# Editing a nanobody against a Pirellulaceae DUF7683 protein

The target was a DUF7683 domain-containing protein from Pirellulaceae, and this sequence may represent just one domain of it.

Target: MKLERLIRGYDKHTEDVVCEYPLECVPLQEMAAIYPTENDPWMYDCYPINDDSERLLRVHNDFPDLEKDTTDFFIECEASFPVD

Its site combined strand residues, including Leu3, Arg8, Tyr10, Asp72, Phe74 and Ala79, with loops carrying Glu15, Asp40 and the stretch from Tyr44 to Pro48. The binder was a 117-residue nanobody, numbered sequentially rather than by an antibody scheme.

Starting nanobody: QVQLVESGGGLVQSGDSLRLSCTASGRAFRRYTLGWYRQAPGKRRELVADIKGGGITNYADSVKGRFTISRDNTKDTVYLQMNSLKPEDTAVYYCNAIRIATKEEYWGKGTQVTVSS

In silico complex, binder last:
Amino acid sequence: MKLERLIRGYDKHTEDVVCEYPLECVPLQEMAAIYPTENDPWMYDCYPINDDSERLLRVHNDFPDLEKDTTDFFIECEASFPVD
Amino acid sequence: QVQLVESGGGLVQSGDSLRLSCTASGRAFRRYTLGWYRQAPGKRRELVADIKGGGITNYADSVKGRFTISRDNTKDTVYLQMNSLKPEDTAVYYCNAIRIATKEEYWGKGTQVTVSS
Repeated sequence: MKLERLIRGYDKHTEDVVCEYPLECVPLQEMAAIYPTENDPWMYDCYPINDDSERLLRVHNDFPDLEKDTTDFFIECEASFPVD
Repeated sequence: QVQLVESGGGLVQSGDSLRLSCTASGRAFRRYTLGWYRQAPGKRRELVADIKGGGITNYADSVKGRFTISRDNTKDTVYLQMNSLKPEDTAVYYCNAIRIATKEEYWGKGTQVTVSS
């Protein structure tokens, strides 16, 4: 099983996925500290981007251009399985 | 608002299989953790299995190896494949959708599963 963490953007009106950015530089421990992760310490769930997480992204130079007027952004985790 | 509708419950014999389905209407389903819970008479409702939007699964020890949870985000549907059923699996099975970060949560009305010996 391979885990990939990403920022995923959803159109505010259609709720379609419109963009995805890899989340590479921010330590999980720092990101988990800003959300209610007591029951999800590995952040396998979906978390809305907020001012704190954006600040953390900027500090770590992991800051994509987030167009928030049209798009809702979330931190997400995807599992992939090597399948033959 | 999200509405959840279960189907697939019934009466079966020990050793049989059943497949439960739960279809959601409303908002984007992909962002929810989806789960199946069950409640037998006189017992607390307990988690059976859940699956995150990205596909990570979790199972109760009592069902590991016998039950499989899966989701199809294009059909807004979560499934529970129940194999090798035992009388102790008898319960009302409830579909659940939750966003852990906000604790926004929805429940289905439940579907009865009865396993006779």

Structures and the effects of edits all came from computational prediction, not measurement. Each round edited the running best and was compared with it.

## Round 1: Thr33Arg, Lys52Tyr and Arg99Leu

With Thr33Arg, Lys52Tyr and Arg99Leu, predicted affinity increased, giving a new running best. In CDR1, Arg33 replaced a hydrogen bond to the target's Asp45 with a salt bridge. In CDR2, Tyr52 lay against target Tyr44 and Asp45, as lysine had. In CDR3, Leu99 settled onto target Cys46, whereas arginine had only grazed Asp45 and Phe74.

The nanobody's Ala101 also gained target Pro48, while its Ile100 lost a backbone hydrogen bond to Asp45. Charge pairing and better nonpolar packing may both have helped.

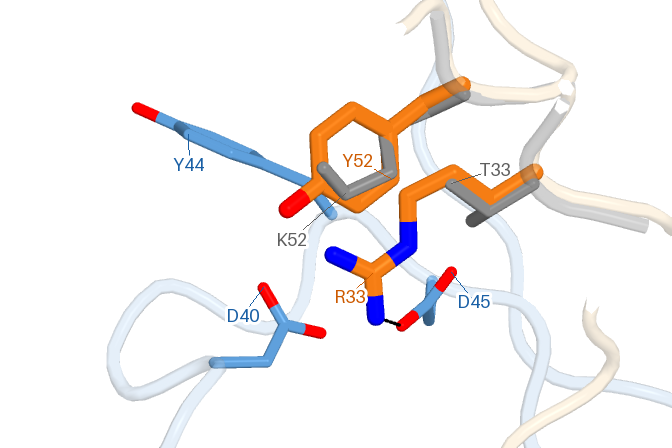
Lys52Tyr and Thr33Arg, with old side chains in gray, new ones in orange, and target Asp40, Tyr44 and Asp45 in blue. The close-ups each come from a single predicted structure, whose polar contacts are dashed; the discussion ignores those that don't recur across predictions.

## Round 2: Arg27Lys, Ala28His and Gly55Lys

Predicted affinity decreased sharply with Arg27Lys, Ala28His and Gly55Lys. CDR1 had held the target's Glu15 through an Arg27 salt bridge and an Ala28 backbone hydrogen bond, while CDR2's Gly55 skimmed target Ala79. The variant could not be placed reliably, leaving the cause unclear.

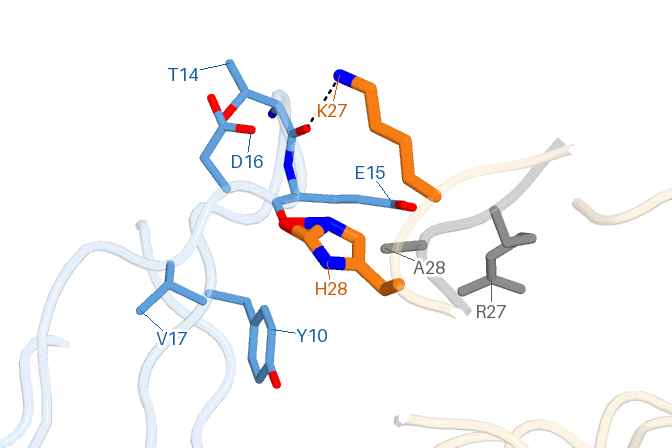
Ala28His and Arg27Lys near target Tyr10, Glu15 and Val17.

## Round 3: Tyr52Ala, Gly54Lys and Gly55Ala

Tyr52Ala, Gly54Lys and Gly55Ala, all in CDR2, brought a large decrease in predicted affinity. No dependable complex emerged. Alanine removed the ring that had covered target Tyr44 and Asp45, and a side chain at 54 may have disturbed glycine's backbone hydrogen bond with target Ala79.

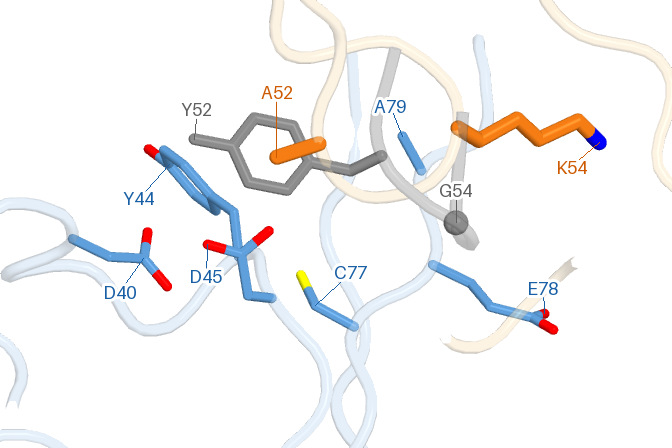
Tyr52Ala and Gly54Lys beside target Tyr44, Asp45 and Ala79.

## Round 4: Arg31Val, Gly54Glu and Leu99Ser

After Arg31Val, Gly54Glu and Leu99Ser, predicted affinity decreased steeply, and the binding mode became uncertain. CDR1's Arg31 had lain across the target's Tyr10, Cys46 and Phe74 and paired with Glu15. Valine and serine offered less surface for this patch, and Gly54 was again lost.

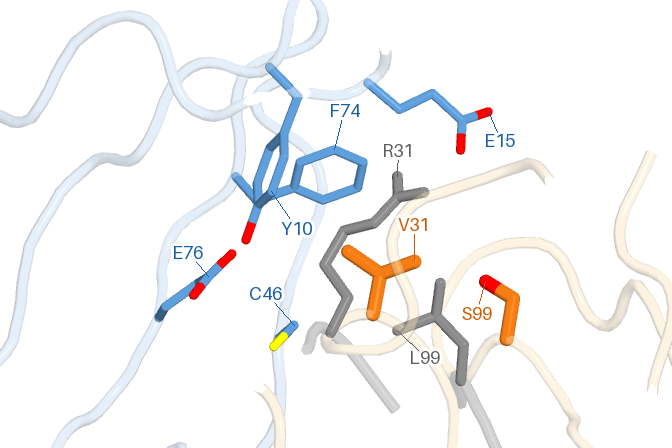
Arg31Val and Leu99Ser with target Tyr10, Cys46 and Phe74.

## Round 5: Arg31Pro and Tyr52Trp

Arg31Pro with Tyr52Trp decreased predicted affinity greatly. Without a trustworthy pose, I could only suspect that proline constrained CDR1 over target Tyr10, or that tryptophan was too bulky beside target Tyr44.

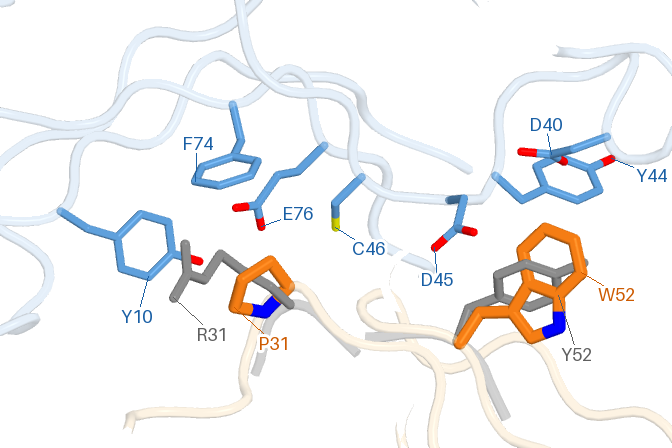
Arg31Pro and Tyr52Trp with target Tyr10, Tyr44 and Phe74.

## Round 6: Arg31Ile and Ile98His

Arg31Ile and Ile98His produced a large increase in predicted affinity and were carried forward. Ile31 kept the contacts with target Tyr10, Cys46 and Phe74 but gave up the Glu15 salt bridge. A compact hydrocarbon plausibly suited this largely nonpolar patch better than a flexible, charged chain.

In CDR3, His98 brushed target Asp45, where isoleucine had made no lasting contact. The nanobody's Ile100 gained target Asp40 and recovered its backbone bond to Asp45, while Arg33 lost its salt bridge. Either edit could have contributed.

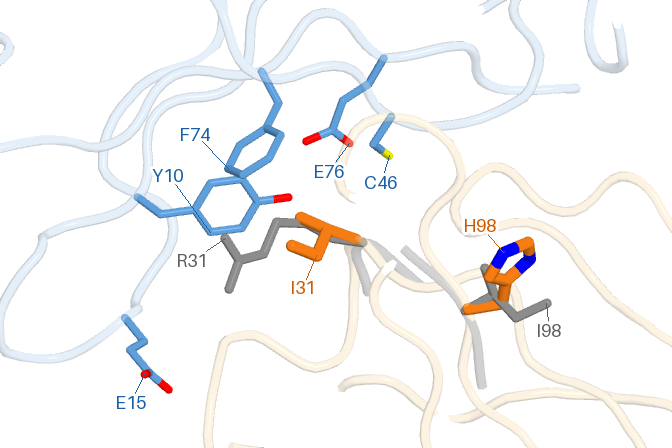
Arg31Ile and Ile98His with target Tyr10, Glu15, Cys46 and Phe74.

## Round 7: Gly26Leu and Ala28Ile

Predicted affinity increased with Gly26Leu and Ala28Ile, and this variant became the running best. In CDR1, position 28 traded its backbone hydrogen bond to target Glu15 for packing against Tyr10. Leu26 made no persistent contact, where glycine had grazed Glu15. Extra cover for the target's ring was the likelier explanation, though Ile28 was not tested alone.

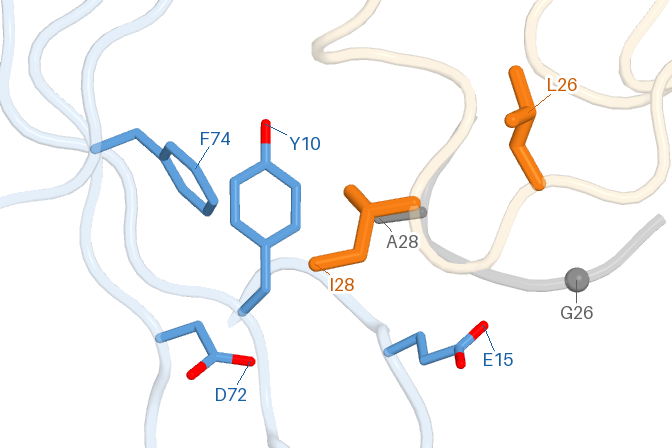
Ala28Ile and Gly26Leu near target Tyr10, Glu15 and Phe74.

## Round 8: Arg33Thr and Leu99Glu

Arg33Thr and Leu99Glu decreased predicted affinity substantially. Thr33 restored a hydrogen bond to target Asp45, which arginine by then only brushed. However, Glu99 left target Cys46 and merely skimmed Asp45 and Phe74, and the nanobody's Arg30 lost target Tyr10. Replacing a nonpolar contact with an acid near another acid was probably costly.

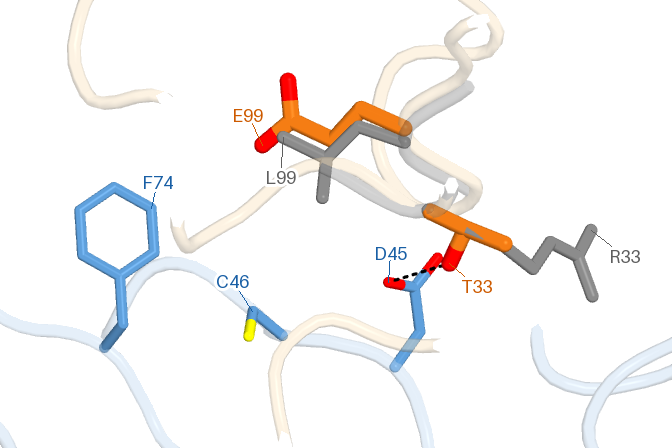
Leu99Glu and Arg33Thr with target Asp45, Cys46 and Phe74.

## Round 9: Arg27Pro, Ile31Phe and Ile56Lys

A steep decrease in predicted affinity followed Arg27Pro, Ile31Phe and Ile56Lys, with no reliable placement. Arg27 had touched target Glu15 and formed a salt bridge with Asp72, which proline could not do. Phenylalanine enlarged position 31, and lysine put a charge where CDR2's Ile56 had rested on target Leu3 and Tyr44.

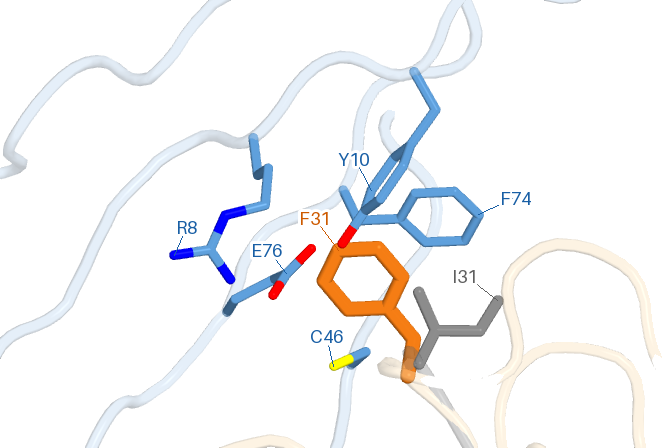
Ile31Phe, laid onto the earlier design's pose, with target Tyr10, Cys46 and Phe74.

## Round 10: Ile31Arg and Tyr52Phe

With Ile31Arg and Tyr52Phe, predicted affinity decreased markedly. Both residues kept their target partners, but in CDR3, Leu99 lost target Cys46 and Ala101 lost Pro48. Restoring the charge at 31 or removing the hydroxyl at 52 may have shifted the fit.

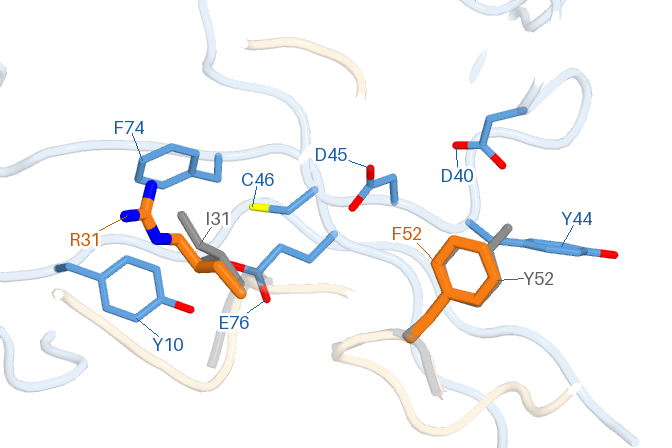
Ile31Arg and Tyr52Phe with target Tyr10, Tyr44, Asp45 and Phe74.

## Round 11: Arg27Tyr and Gly54Asp

Arg27Tyr and Gly54Asp led to a large decrease in predicted affinity. The pose was unresolved, but tyrosine could not preserve the salt bridge to target Asp72, and aspartate replaced the glycine that had bonded to target Ala79.

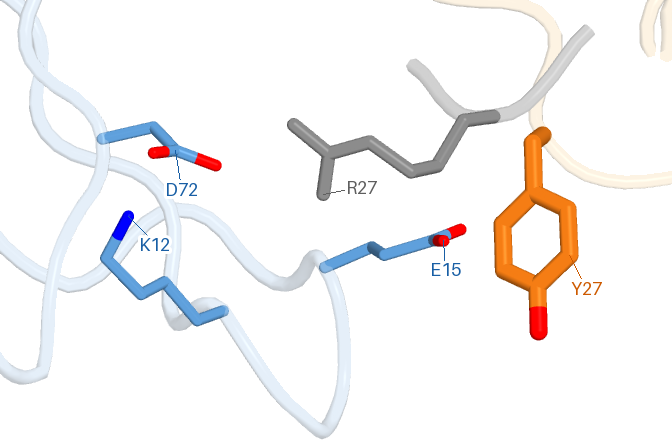
Arg27Tyr, laid onto the earlier design's pose, near target Lys12, Glu15 and Asp72.

## Round 12: Arg30Thr and Tyr52Asp

Predicted affinity decreased heavily on introducing Arg30Thr and Tyr52Asp, and no convincing complex formed. CDR1's Arg30 had lain against target Arg8 and Tyr10, despite sharing Arg8's charge. Threonine may have lacked the reach, while aspartate at 52 risked repelling target Asp45.

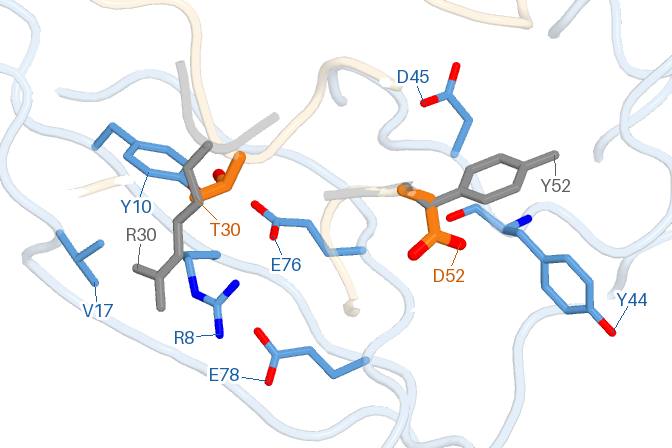
Arg30Thr and Tyr52Asp, laid onto the earlier design's pose, with target Arg8, Tyr10, Tyr44 and Asp45.

## Round 13: Ile31Arg, His98Arg and Lys103Leu

Ile31Arg, His98Arg and Lys103Leu together decreased predicted affinity greatly. Arg31 retained isoleucine's partners, Arg98 lost histidine's light touch on target Asp45, and CDR3's position 103 stayed out of contact. The nanobody's Arg30 gained target Val17, but Arg27 lost its bridge to Asp72. With round 10, this suggested a preference for isoleucine over arginine at 31.

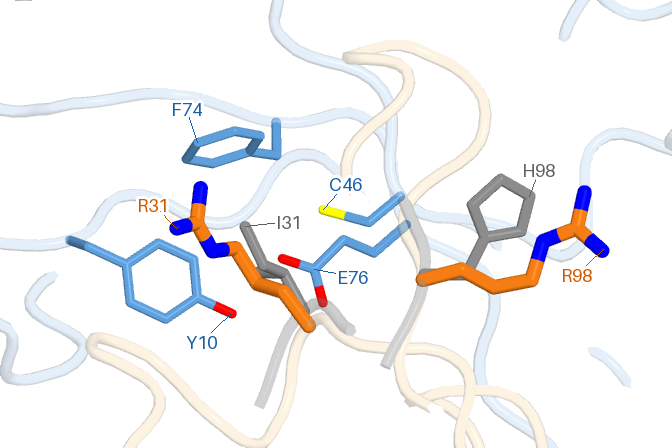
Ile31Arg and His98Arg with target Tyr10, Cys46 and Phe74.

## Round 14: Tyr52Leu and Gly55Phe

For Tyr52Leu with Gly55Phe, the decrease in predicted affinity was large. Leu52 kept target Tyr44 and Asp45, Phe55 spread over Met1, Leu3, Tyr44 and Ala79, and the nanobody's Arg33 regained its salt bridge. Yet its Gly54 and Ile100 lost their backbone hydrogen bonds, and Ile56 left target Leu3. The new ring may have gained surface by displacing its neighbors.

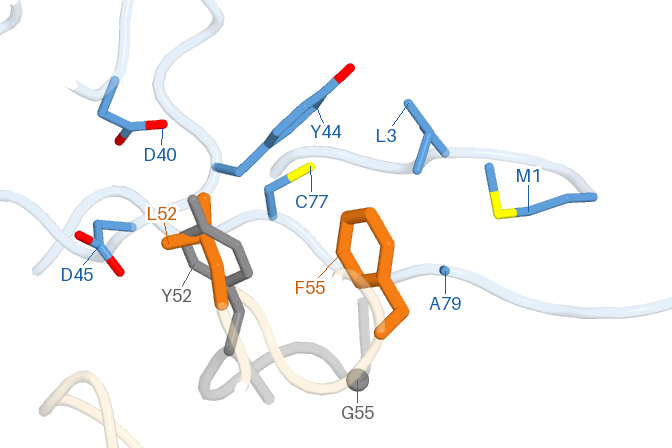
Gly55Phe and Tyr52Leu with target Met1, Leu3, Tyr44 and Ala79.

## Round 15: Ile31Phe and Ile100Val

Ile31Phe and Ile100Val decreased predicted affinity sharply. Phe31 touched the same target residues as isoleucine, but the shorter Val100 kept only target Asp45, losing Pro36, Asp40 and the backbone bond. The nanobody's Arg27 lost its salt bridge and Ala101 left target Pro48. Arg33's renewed bridge to Asp45 apparently could not compensate.

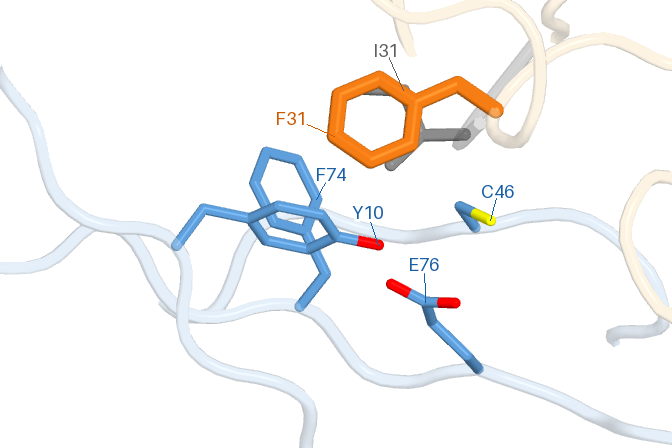
Ile31Phe with target Tyr10, Cys46 and Phe74.

## Round 16: Arg30Asp and Ile31Val

Predicted affinity decreased considerably with Arg30Asp and Ile31Val, leaving no credible pose. Aspartate might have been expected to complement target Arg8, but both edits shortened side chains that had covered target Tyr10, which perhaps mattered more.

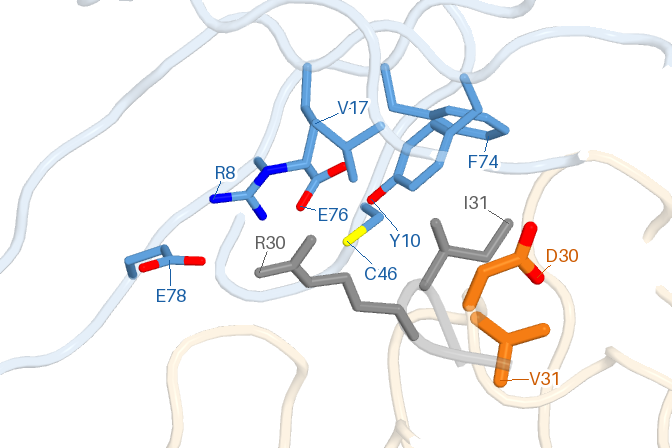
Ile31Val and Arg30Asp, laid onto the earlier design's pose, with target Arg8, Tyr10 and Phe74.

## Round 17: Tyr52Leu, Ile56Val and Leu99Pro

Tyr52Leu, Ile56Val and Leu99Pro gave a large decrease in predicted affinity. Leu52 kept tyrosine's partners, but Val56 reached only target Tyr44, losing Leu3, and Pro99 came away from target Cys46. Thinner nonpolar packing in both CDR2 and CDR3 was a plausible cause.

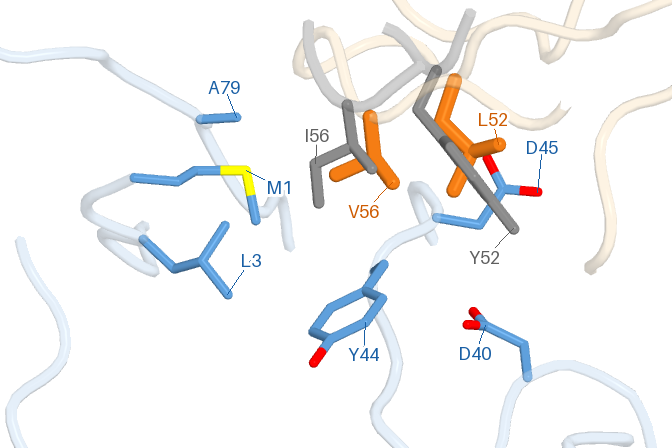
Ile56Val and Tyr52Leu with target Leu3, Tyr44 and Asp45.

## Round 18: Ile31Trp and Thr102Ile

With Ile31Trp and Thr102Ile, predicted affinity decreased steeply. Trp31 hydrogen-bonded to target Tyr10 and kept Phe74, but lost Cys46. In CDR3, Ile102 firmed up threonine's slight contact with target Pro48. The nanobody's Arg27 lost its bridge to target Asp72, hinting that the bulky indole had shifted CDR1.

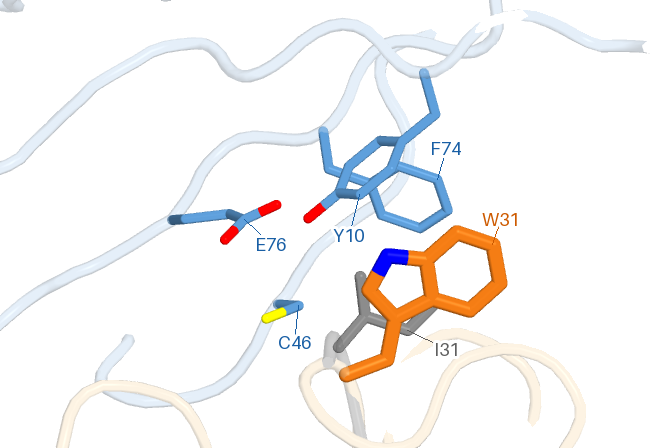
Ile31Trp with target Tyr10, Cys46 and Phe74.

## Round 19: Ile28Leu and Arg30Tyr

Ile28Leu and Arg30Tyr decreased predicted affinity, though less severely. Leu28 kept target Tyr10 and added Phe74 and Glu15, including a backbone hydrogen bond to the latter. Tyr30 kept Tyr10 and exchanged like-charged target Arg8 for Val17. These seemingly favorable contacts did not explain the outcome.

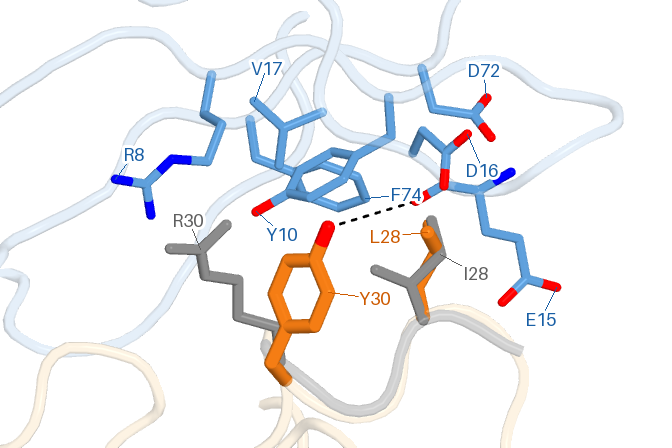
Ile28Leu and Arg30Tyr with target Arg8, Tyr10, Glu15 and Val17.

## The overall best design

The round 7 design finished best, with a confidently modelled interface and a large increase in predicted affinity over the start. It carried Gly26Leu, Ala28Ile, Arg31Ile, Thr33Arg, Lys52Tyr, Ile98His and Arg99Leu.

Final nanobody: QVQLVESGGGLVQSGDSLRLSCTASLRIFRIYRLGWYRQAPGKRRELVADIYGGGITNYADSVKGRFTISRDNTKDTVYLQMNSLKPEDTAVYYCNAHLIATKEEYWGKGTQVTVSS

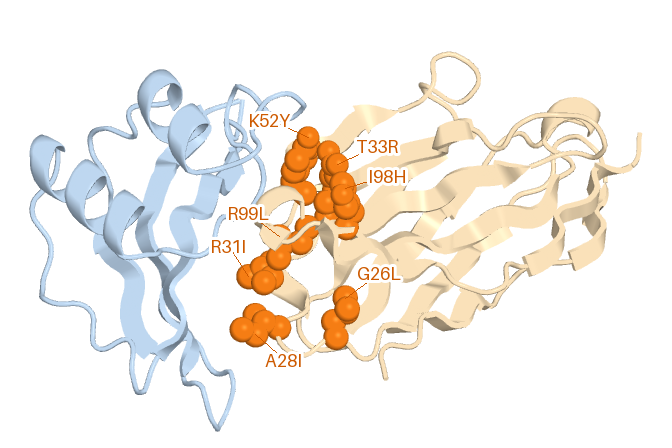
The final complex, with the target pale blue, the nanobody pale orange, and side chains that differ from the start as orange spheres.

## What this target wants from a binder

Because edits always came in groups, preferences at individual positions remained inferences. The predictions favored medium-sized aliphatic side chains on the target's Tyr10, Cys46 and Phe74 patch, supplied by the nanobody's Ile28, Ile31 and Leu99. Alongside these, they favored Arg27 paired with target Asp72, and Arg30 against target Arg8 and Tyr10.

In CDR2, they favored Tyr52 over target Tyr44 and Asp45, Ile56 on Leu3 and Tyr44, and glycines at 54 and 55, with Gly54 bonded to the Ala79 backbone. In CDR3, they favored Ile100 reaching target Pro36, Asp40 and Asp45, and Ala101 against Tyr47 and Pro48.

They disfavored variants with smaller, aromatic or charged residues at 31, polar residues or proline at 99, valine at 56 or 100, or replacements for Tyr52 or either CDR2 glycine. Extra contacts and salt bridges were no guarantee of higher predicted affinity, particularly when existing packing or backbone hydrogen bonds were lost.